How does a small protein grip a surface where greasy side chains sit among charges and amides? This site on the HTH-type transcriptional repressor YtrA, from Planctomycetia, posed that problem. Covering hydrocarbon is generally favorable, but polar groups covered along with it give up water and need new partners.

The target sequence: MQLQIDPNDGIPIYEQLIRQVKYAVAEGVLVPGQVIPSVREMAKLIAVNPNTVQRAYLQLQDETVLEALRGRGMAVCQNARLRCVSDRQQMVAERMDAVVDEGVRSGLAADPLREMFENSLRNATQKSEGQS

The starting design, an 86-residue helical minibinder: SEYTEEEVVAQADMALDSIEVYEDLDPEKVEEVKERLERILERADNGEVTESDRAFLKVARKIFADPNKTREEKLEEIVKFLKENQ

Predicted complex (target, then binder):
Amino acid sequence: MQLQIDPNDGIPIYEQLIRQVKYAVAEGVLVPGQVIPSVREMAKLIAVNPNTVQRAYLQLQDETVLEALRGRGMAVCQNARLRCVSDRQQMVAERMDAVVDEGVRSGLAADPLREMFENSLRNATQKSEGQS
Amino acid sequence: SEYTEEEVVAQADMALDSIEVYEDLDPEKVEEVKERLERILERADNGEVTESDRAFLKVARKIFADPNKTREEKLEEIVKFLKENQ
């Protein structure tokens, strides 16, 4: 699992962590029963304040995506994938809505925005195809 | 409002993972909290969870989740509650 934390993203770091864990579960990179690093270990791995990881993990537990293992670490819950797949589309759509709204408020017209989206999509899917 | 036995186990397990964050600050205090959490798990295994156990877990979760407290403040508050609500 590759974590991509950007302090300048405009999304709080704990929320970025939540999103990326849920995306990994939805994609099947993290599977039910798979162990992920503890709060302390994850904070070290991504160089983030342990309080931030702790907040993210508590929310993932509340959402029944992760459960704590006695002894150390966290595991992906048995039914987490279905929940994370359902959440993924809305989570992505919300980010797209926010970016589009910002573009409109800045004065960009619809056609330039469509072109920007198509270029971004093309670049992203070309990278994915090159790696498969 | 009251944690079920299953919820008590889940919350105690999460608290055990969470308290390890504070090991470098004060291992003795961390051990005191761990010992209480282990006793809660033992009582849950035997159907003997107390109201004090549930209160401790609820307070600990609230403290851990607070974005406005430092690690030092969180450990101090949890230990204070532990000692006042044995």
């Amino acid at each position: 699992m590759q974590l991509q934390i950007d302090p300048n993203d405009g999304i709080p770091i704990y929320e970025q962590l939540i999103r990326q864990v849920k995306y990994a579960v939805a994609e099947g990179v993290l599977v039910p029963g798979q162990v992920i690093p503890s709060v302390r270990e994850m904070a070290k791995l991504i160089a983030v304040n342990p309080n931030t990881v702790q907040r993210a993990y508590l929310q993932l537990q509340d959402e029944t995506v992760l459960e704590a293992l006695r002894g150390r670490g966290m595991a992906v819950c048995q039914n987490a994938r279905l929940r994370c797949v359902s959440d993924r589309q809305q989570m992505v759509a919300e980010r797209m809505d926010a970016v589009v709204d910002e573009g409109v408020r800045s004065g960009l017209a619809a056609d330039p925005l469509r072109e920007m989206f198509e270029n971004s999509l093309r670049n992203a899917t070309q990278k994915s195809e090159g790696q498969s | 409002s009251e944690y079920t036995e299953e919820e008590v186990v889940a919350q105690a397990d999460m608290a055990l993972d969470s308290i390890e964050v504070y090991e470098d600050l004060d291992p003795e205090k961390v051990e005191e909290v761990k010992e209480r959490l282990e006793r809660i798990l033992e009582r849950a295994d035997n159907g003997e969870v107390t109201e004090s156990d549930r209160a401790f877990l609820k307070v600990a979760r609230k403290i851990f989740a607070d974005p406005n407290k430092t690690r030092e403040e969180k450990l101090e508050e949890i230990v204070k509650f532990l000692k006042e609500n044995q």

All structures here came from modelling, and every effect on binding was predicted from those models rather than measured. Each step made one swap in the working design, the best binder up to that point.

The first step, p.Gln11Leu in the binder's first helix, gave a poorer predicted binder. Glutamine had only grazed target Gln61, yet with leucine the complex could not be modelled reliably. So faint a contact did not explain the setback.

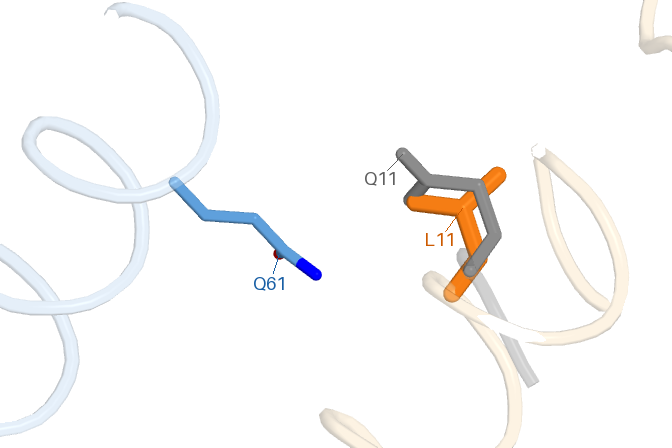
The p.Gln11Leu swap near target Gln61, with the old side chain gray, the new one orange and target residues blue. The close-ups each come from a single predicted structure, whose polar contacts are dashed; the text follows the consensus of the predictions, so the two can differ.

Further along that helix, p.Ser18Asn left computed binding about level. Serine had brushed target Gln54, whereas asparagine lay against it and formed a hydrogen bond. Meanwhile binder Met14 lost contact with target Tyr57, which may have offset the gain. Serine stayed.

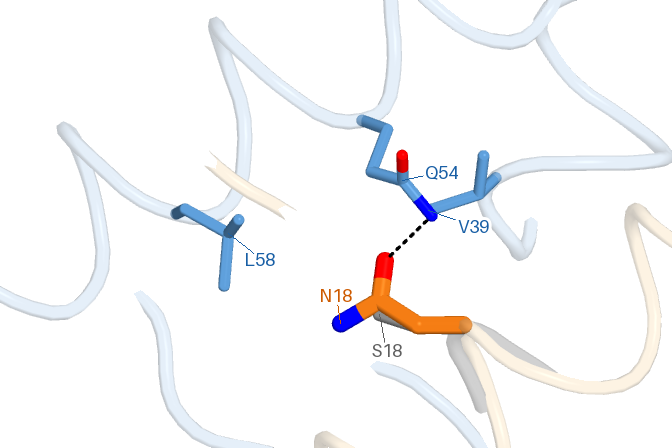
The p.Ser18Asn swap with target Val39, Gln54 and Leu58.

In the fourth helix, p.Lys74Arg was predicted to be damaging. Lysine had skimmed target Asn51 and Gln54, and the arginine variant had no dependable placement on the target. Both residues are positive, so side-chain shape may have mattered.

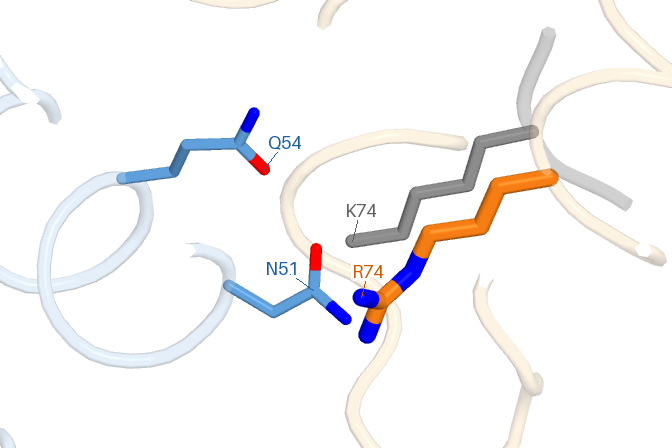
The p.Lys74Arg swap beside target Asn51 and Gln54.

Computed binding went up with p.Arg71Leu, in the same helix. Arginine had hardly reached target Asn51, but leucine nestled against both Asn51 and Pro50, probably because a compact hydrocarbon suited the proline ring. Elsewhere, binder Val21 met target Arg40, binder Asp24 formed a salt bridge with that arginine, and binder Lys74 hydrogen-bonded to target Asn51. This became the working design.

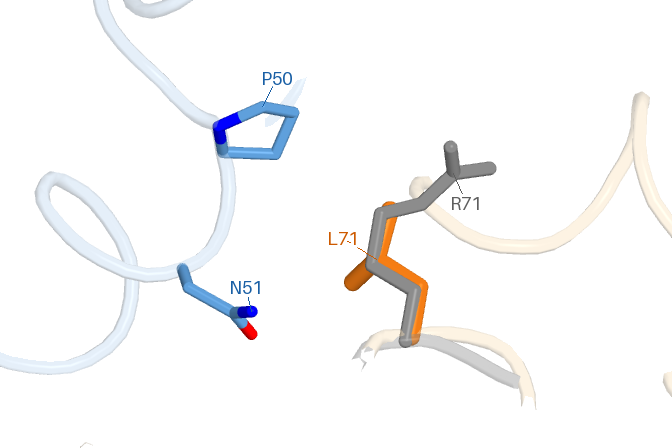
The p.Arg71Leu swap with target Pro50 and Asn51.

Back in the first helix, p.Met14Val made a poorer predicted binder. The long, flexible methionine had spanned target Leu58, Gln61, Ala68 and Met74; valine, apparently too short, reached only Gln61 and Ala68. The binder also lost Ala10's backbone hydrogen bond to target Gln61, Asp13's salt bridge to target Arg70 and Leu71's contact with target Pro50.

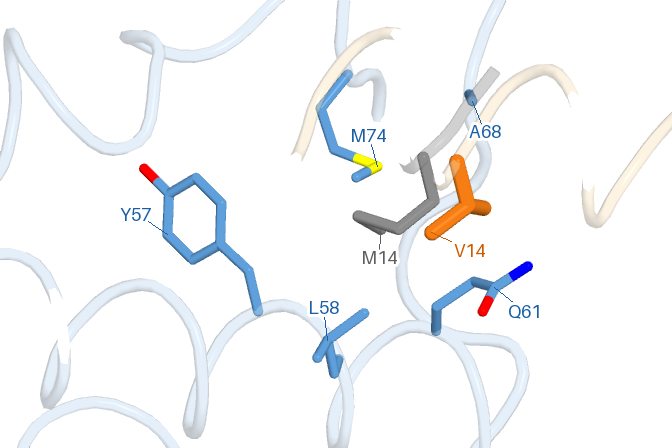
The p.Met14Val swap among target Tyr57, Leu58, Gln61, Ala68 and Met74.

With p.Arg61Tyr, in the third helix, computed binding went down sharply. Arginine had rested on target Leu58, hydrogen-bonded to its backbone and to target Gln61, and formed a salt bridge with target Asp62. Tyrosine kept only the Leu58 packing, and binder Ala10, Asp17 and Leu71 lost contacts too. A neutral ring seemingly could not replace a positive group that donates hydrogen bonds in several directions.

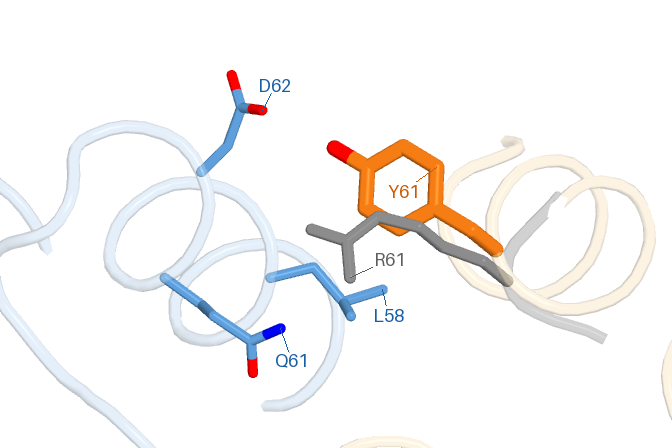
The p.Arg61Tyr swap facing target Leu58, Gln61 and Asp62.

The next step, p.Asp13Leu in the first helix, produced a far better predicted binder. Aspartate had touched target Ala68 and Arg70, pairing with the arginine's charge. Leucine gave up that salt bridge but covered both residues and target Leu69 as well. Nonpolar packing along this strand and loop was plausibly worth more than an ion pair competing with water.

The backbone of binder Phe64 also gained a hydrogen bond to target Gln54, while binder Ser18 lost its backbone bond there. Binder Leu41 and Leu71 parted from target Arg70 and Pro50, respectively. Leu13 joined Leu71 in the working design.

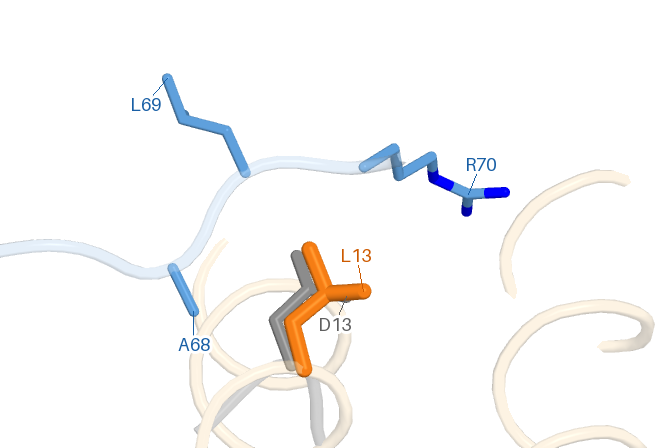
The p.Asp13Leu swap alongside target Ala68, Leu69 and Arg70.

Shortening an acid in the same helix, p.Glu20Asp, was predicted to be tolerated, with no clear gain. Either side chain made only glancing contact with target Arg40. Binder Leu71 regained target Pro50, while binder Phe64 lost its bond to target Gln54. The swap was not kept.

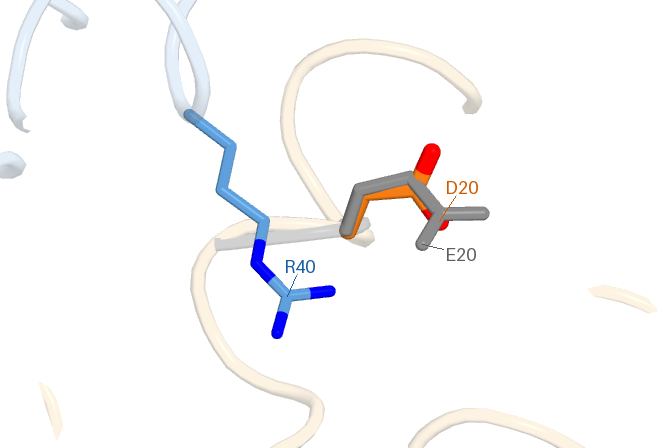
The p.Glu20Asp swap near target Arg40.

Earlier in that helix, p.Val9Gly sent computed binding down. Valine had just brushed target Arg70, and glycine made no lasting contact. The backbone bond to target Gln54 shifted from binder Phe64 to Ser18. These small changes explained little, though glycine's flexibility may have weakened the helix.

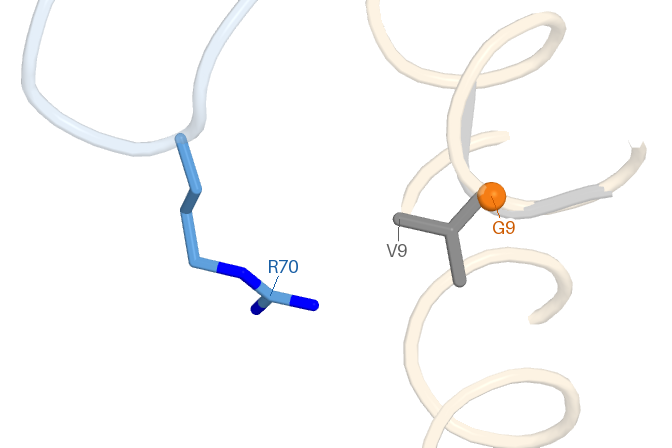
The p.Val9Gly swap with target Arg70.

Computed binding hardly moved with p.Asp17His, also in the first helix. Histidine preserved the packing against target Ser38 and Met74 but dropped aspartate's hydrogen bond to the backbone of target Val39, suggesting that this bond was dispensable. Binder Val21 left target Arg40, and the backbone bond to target Gln54 again passed from binder Phe64 to Ser18. Aspartate was retained.

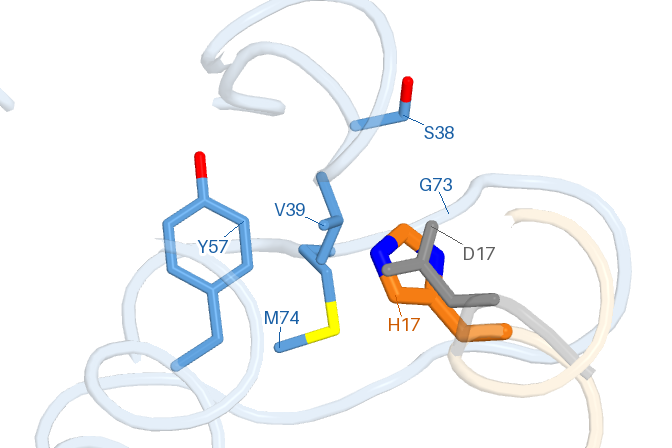
The p.Asp17His swap among target Ser38, Val39, Tyr57, Gly73 and Met74.

In the fourth helix, p.Lys74Tyr was predicted to be severely damaging. Like lysine, tyrosine hydrogen-bonded to target Asn51, and it added packing there. However, binder Arg61 lost its bond to the backbone of target Leu58, and binder Phe64 lost both bonding and packing with target Gln54. As with arginine earlier, a broader side chain may have disturbed how the binder sat.

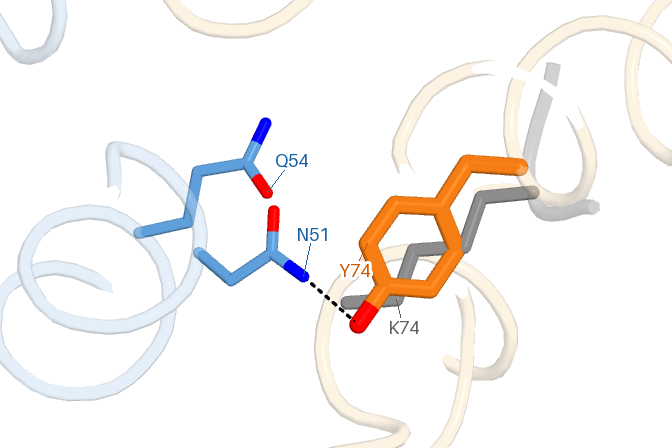
The p.Lys74Tyr swap beside target Asn51 and Gln54.

Nearby, p.Leu71Tyr yielded a poorer predicted binder. Leucine had been resting against target Asn51, and tyrosine leaned on target Pro50 instead. Hydrogen bonds to Asn51 from binder Lys74 and the backbone of binder Lys69 disappeared. Tyrosine, like the original arginine, was perhaps too large for this spot.

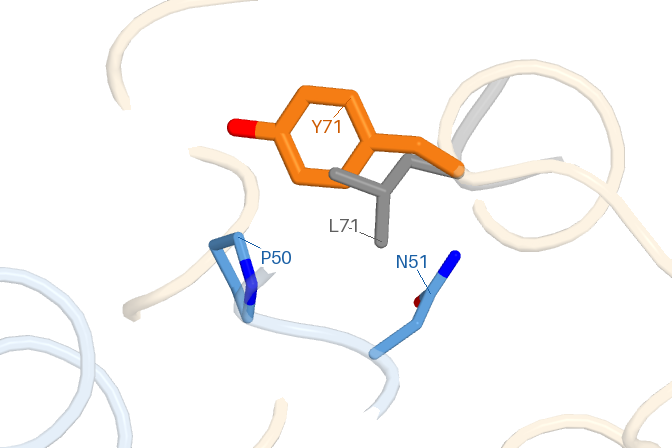
The p.Leu71Tyr swap with target Pro50 and Asn51.

Reversing a charge in the third helix, p.Arg61Asp, drove computed binding far down. Arginine had engaged target Leu58, Gln61 and Asp62, whereas the aspartate variant gave no trustworthy bound arrangement. Like tyrosine, aspartate lacks arginine's positive, hydrogen-donating tip, and it may also have repelled Asp62.

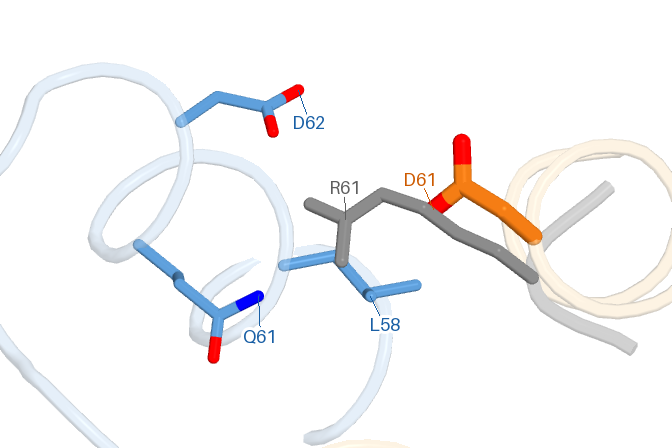
The p.Arg61Asp swap facing target Leu58, Gln61 and Asp62.

A much poorer predicted binder came from p.Ala10Leu in the first helix. In the working design, alanine lay at the edge of contact with target Gln61; leucine merely grazed that residue and target Ala68. The contacts did not account for so large a drop, although limited room was one possibility.

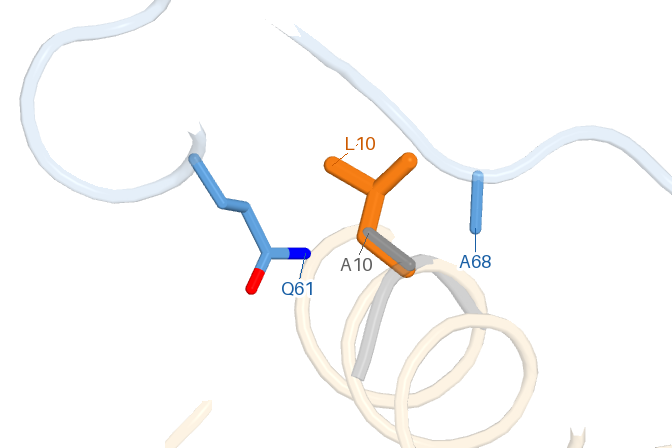
The p.Ala10Leu swap near target Gln61 and Ala68.

In the same helix, p.Ser18Gln was predicted to be advantageous. Serine by now rested against target Gln54; glutamine kept that contact, added a hydrogen bond and reached target Leu58. Asparagine had bonded to Gln54 without benefit in an earlier design, so the extra reach may have made the difference. Binder Leu71 regained target Pro50, and binder Lys74 bonded to Gln54 as binder Phe64 let go of it. The swap was carried forward.

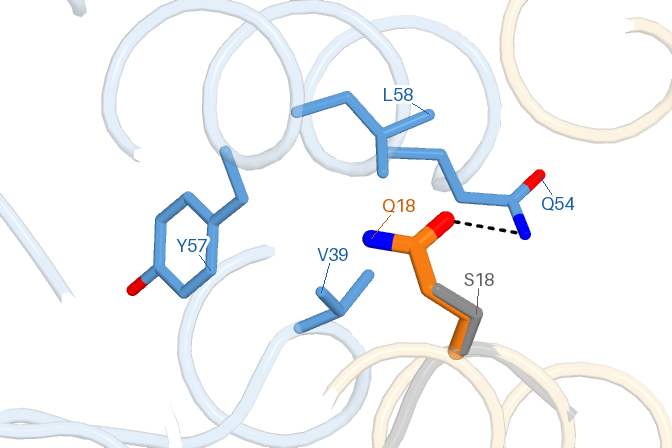
The p.Ser18Gln swap among target Val39, Gln54, Tyr57 and Leu58.

In the second helix, p.Asp45Gln left computed binding essentially unchanged. Aspartate had formed a salt bridge with target Arg70, while glutamine found no steady partner on the target. Binder Glu38 took over the bridge, which probably compensated. The working design kept aspartate.

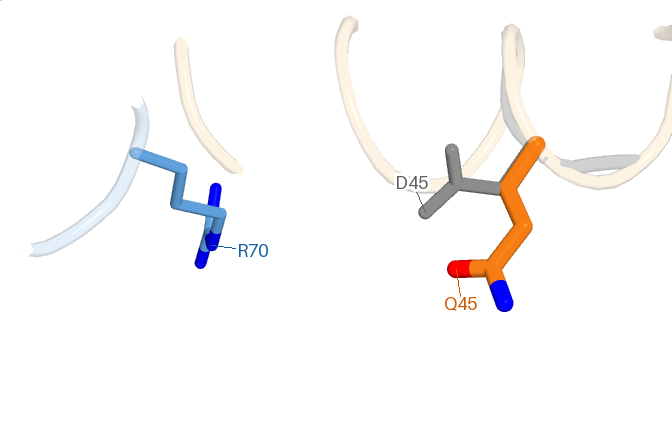
The p.Asp45Gln swap with target Arg70.

The best design overall combined p.Asp13Leu, p.Ser18Gln and p.Arg71Leu. It was a far better predicted binder than the start, with a confidently modelled interface.

Its sequence: SEYTEEEVVAQALMALDQIEVYEDLDPEKVEEVKERLERILERADNGEVTESDRAFLKVARKIFADPNKTLEEKLEEIVKFLKENQ

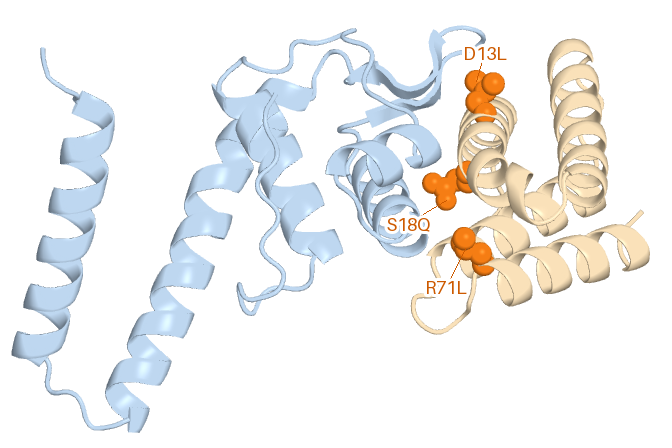
The final complex, with the target pale blue, the binder pale orange and side chains that differ from the start as orange spheres.

For this target, the predictions favored well-sized nonpolar side chains set among polar anchors. On the binder's first helix, that meant leucine at 13 against target Ala68 through Arg70, a long methionine at 14 reaching target Leu58 and Met74, and an amide at 18 long enough to span target Gln54 and Leu58. The other helices supplied arginine at 61 for target Leu58, Gln61 and Asp62, a compact leucine at 71 by target Pro50, and a slender lysine at 74 for target Asn51 and Gln54. Binder Val21, Tyr22 and Asp24 also lined the interface but were never varied, while positions 17, 20 and 45 tolerated the swaps tried.

The predictions argued against replacing binder Arg61, shortening Met14, or putting bulkier side chains at 10, 71 or 74. They also disfavored glycine at 9 and leucine at 11, where the original residues had scarcely met the target.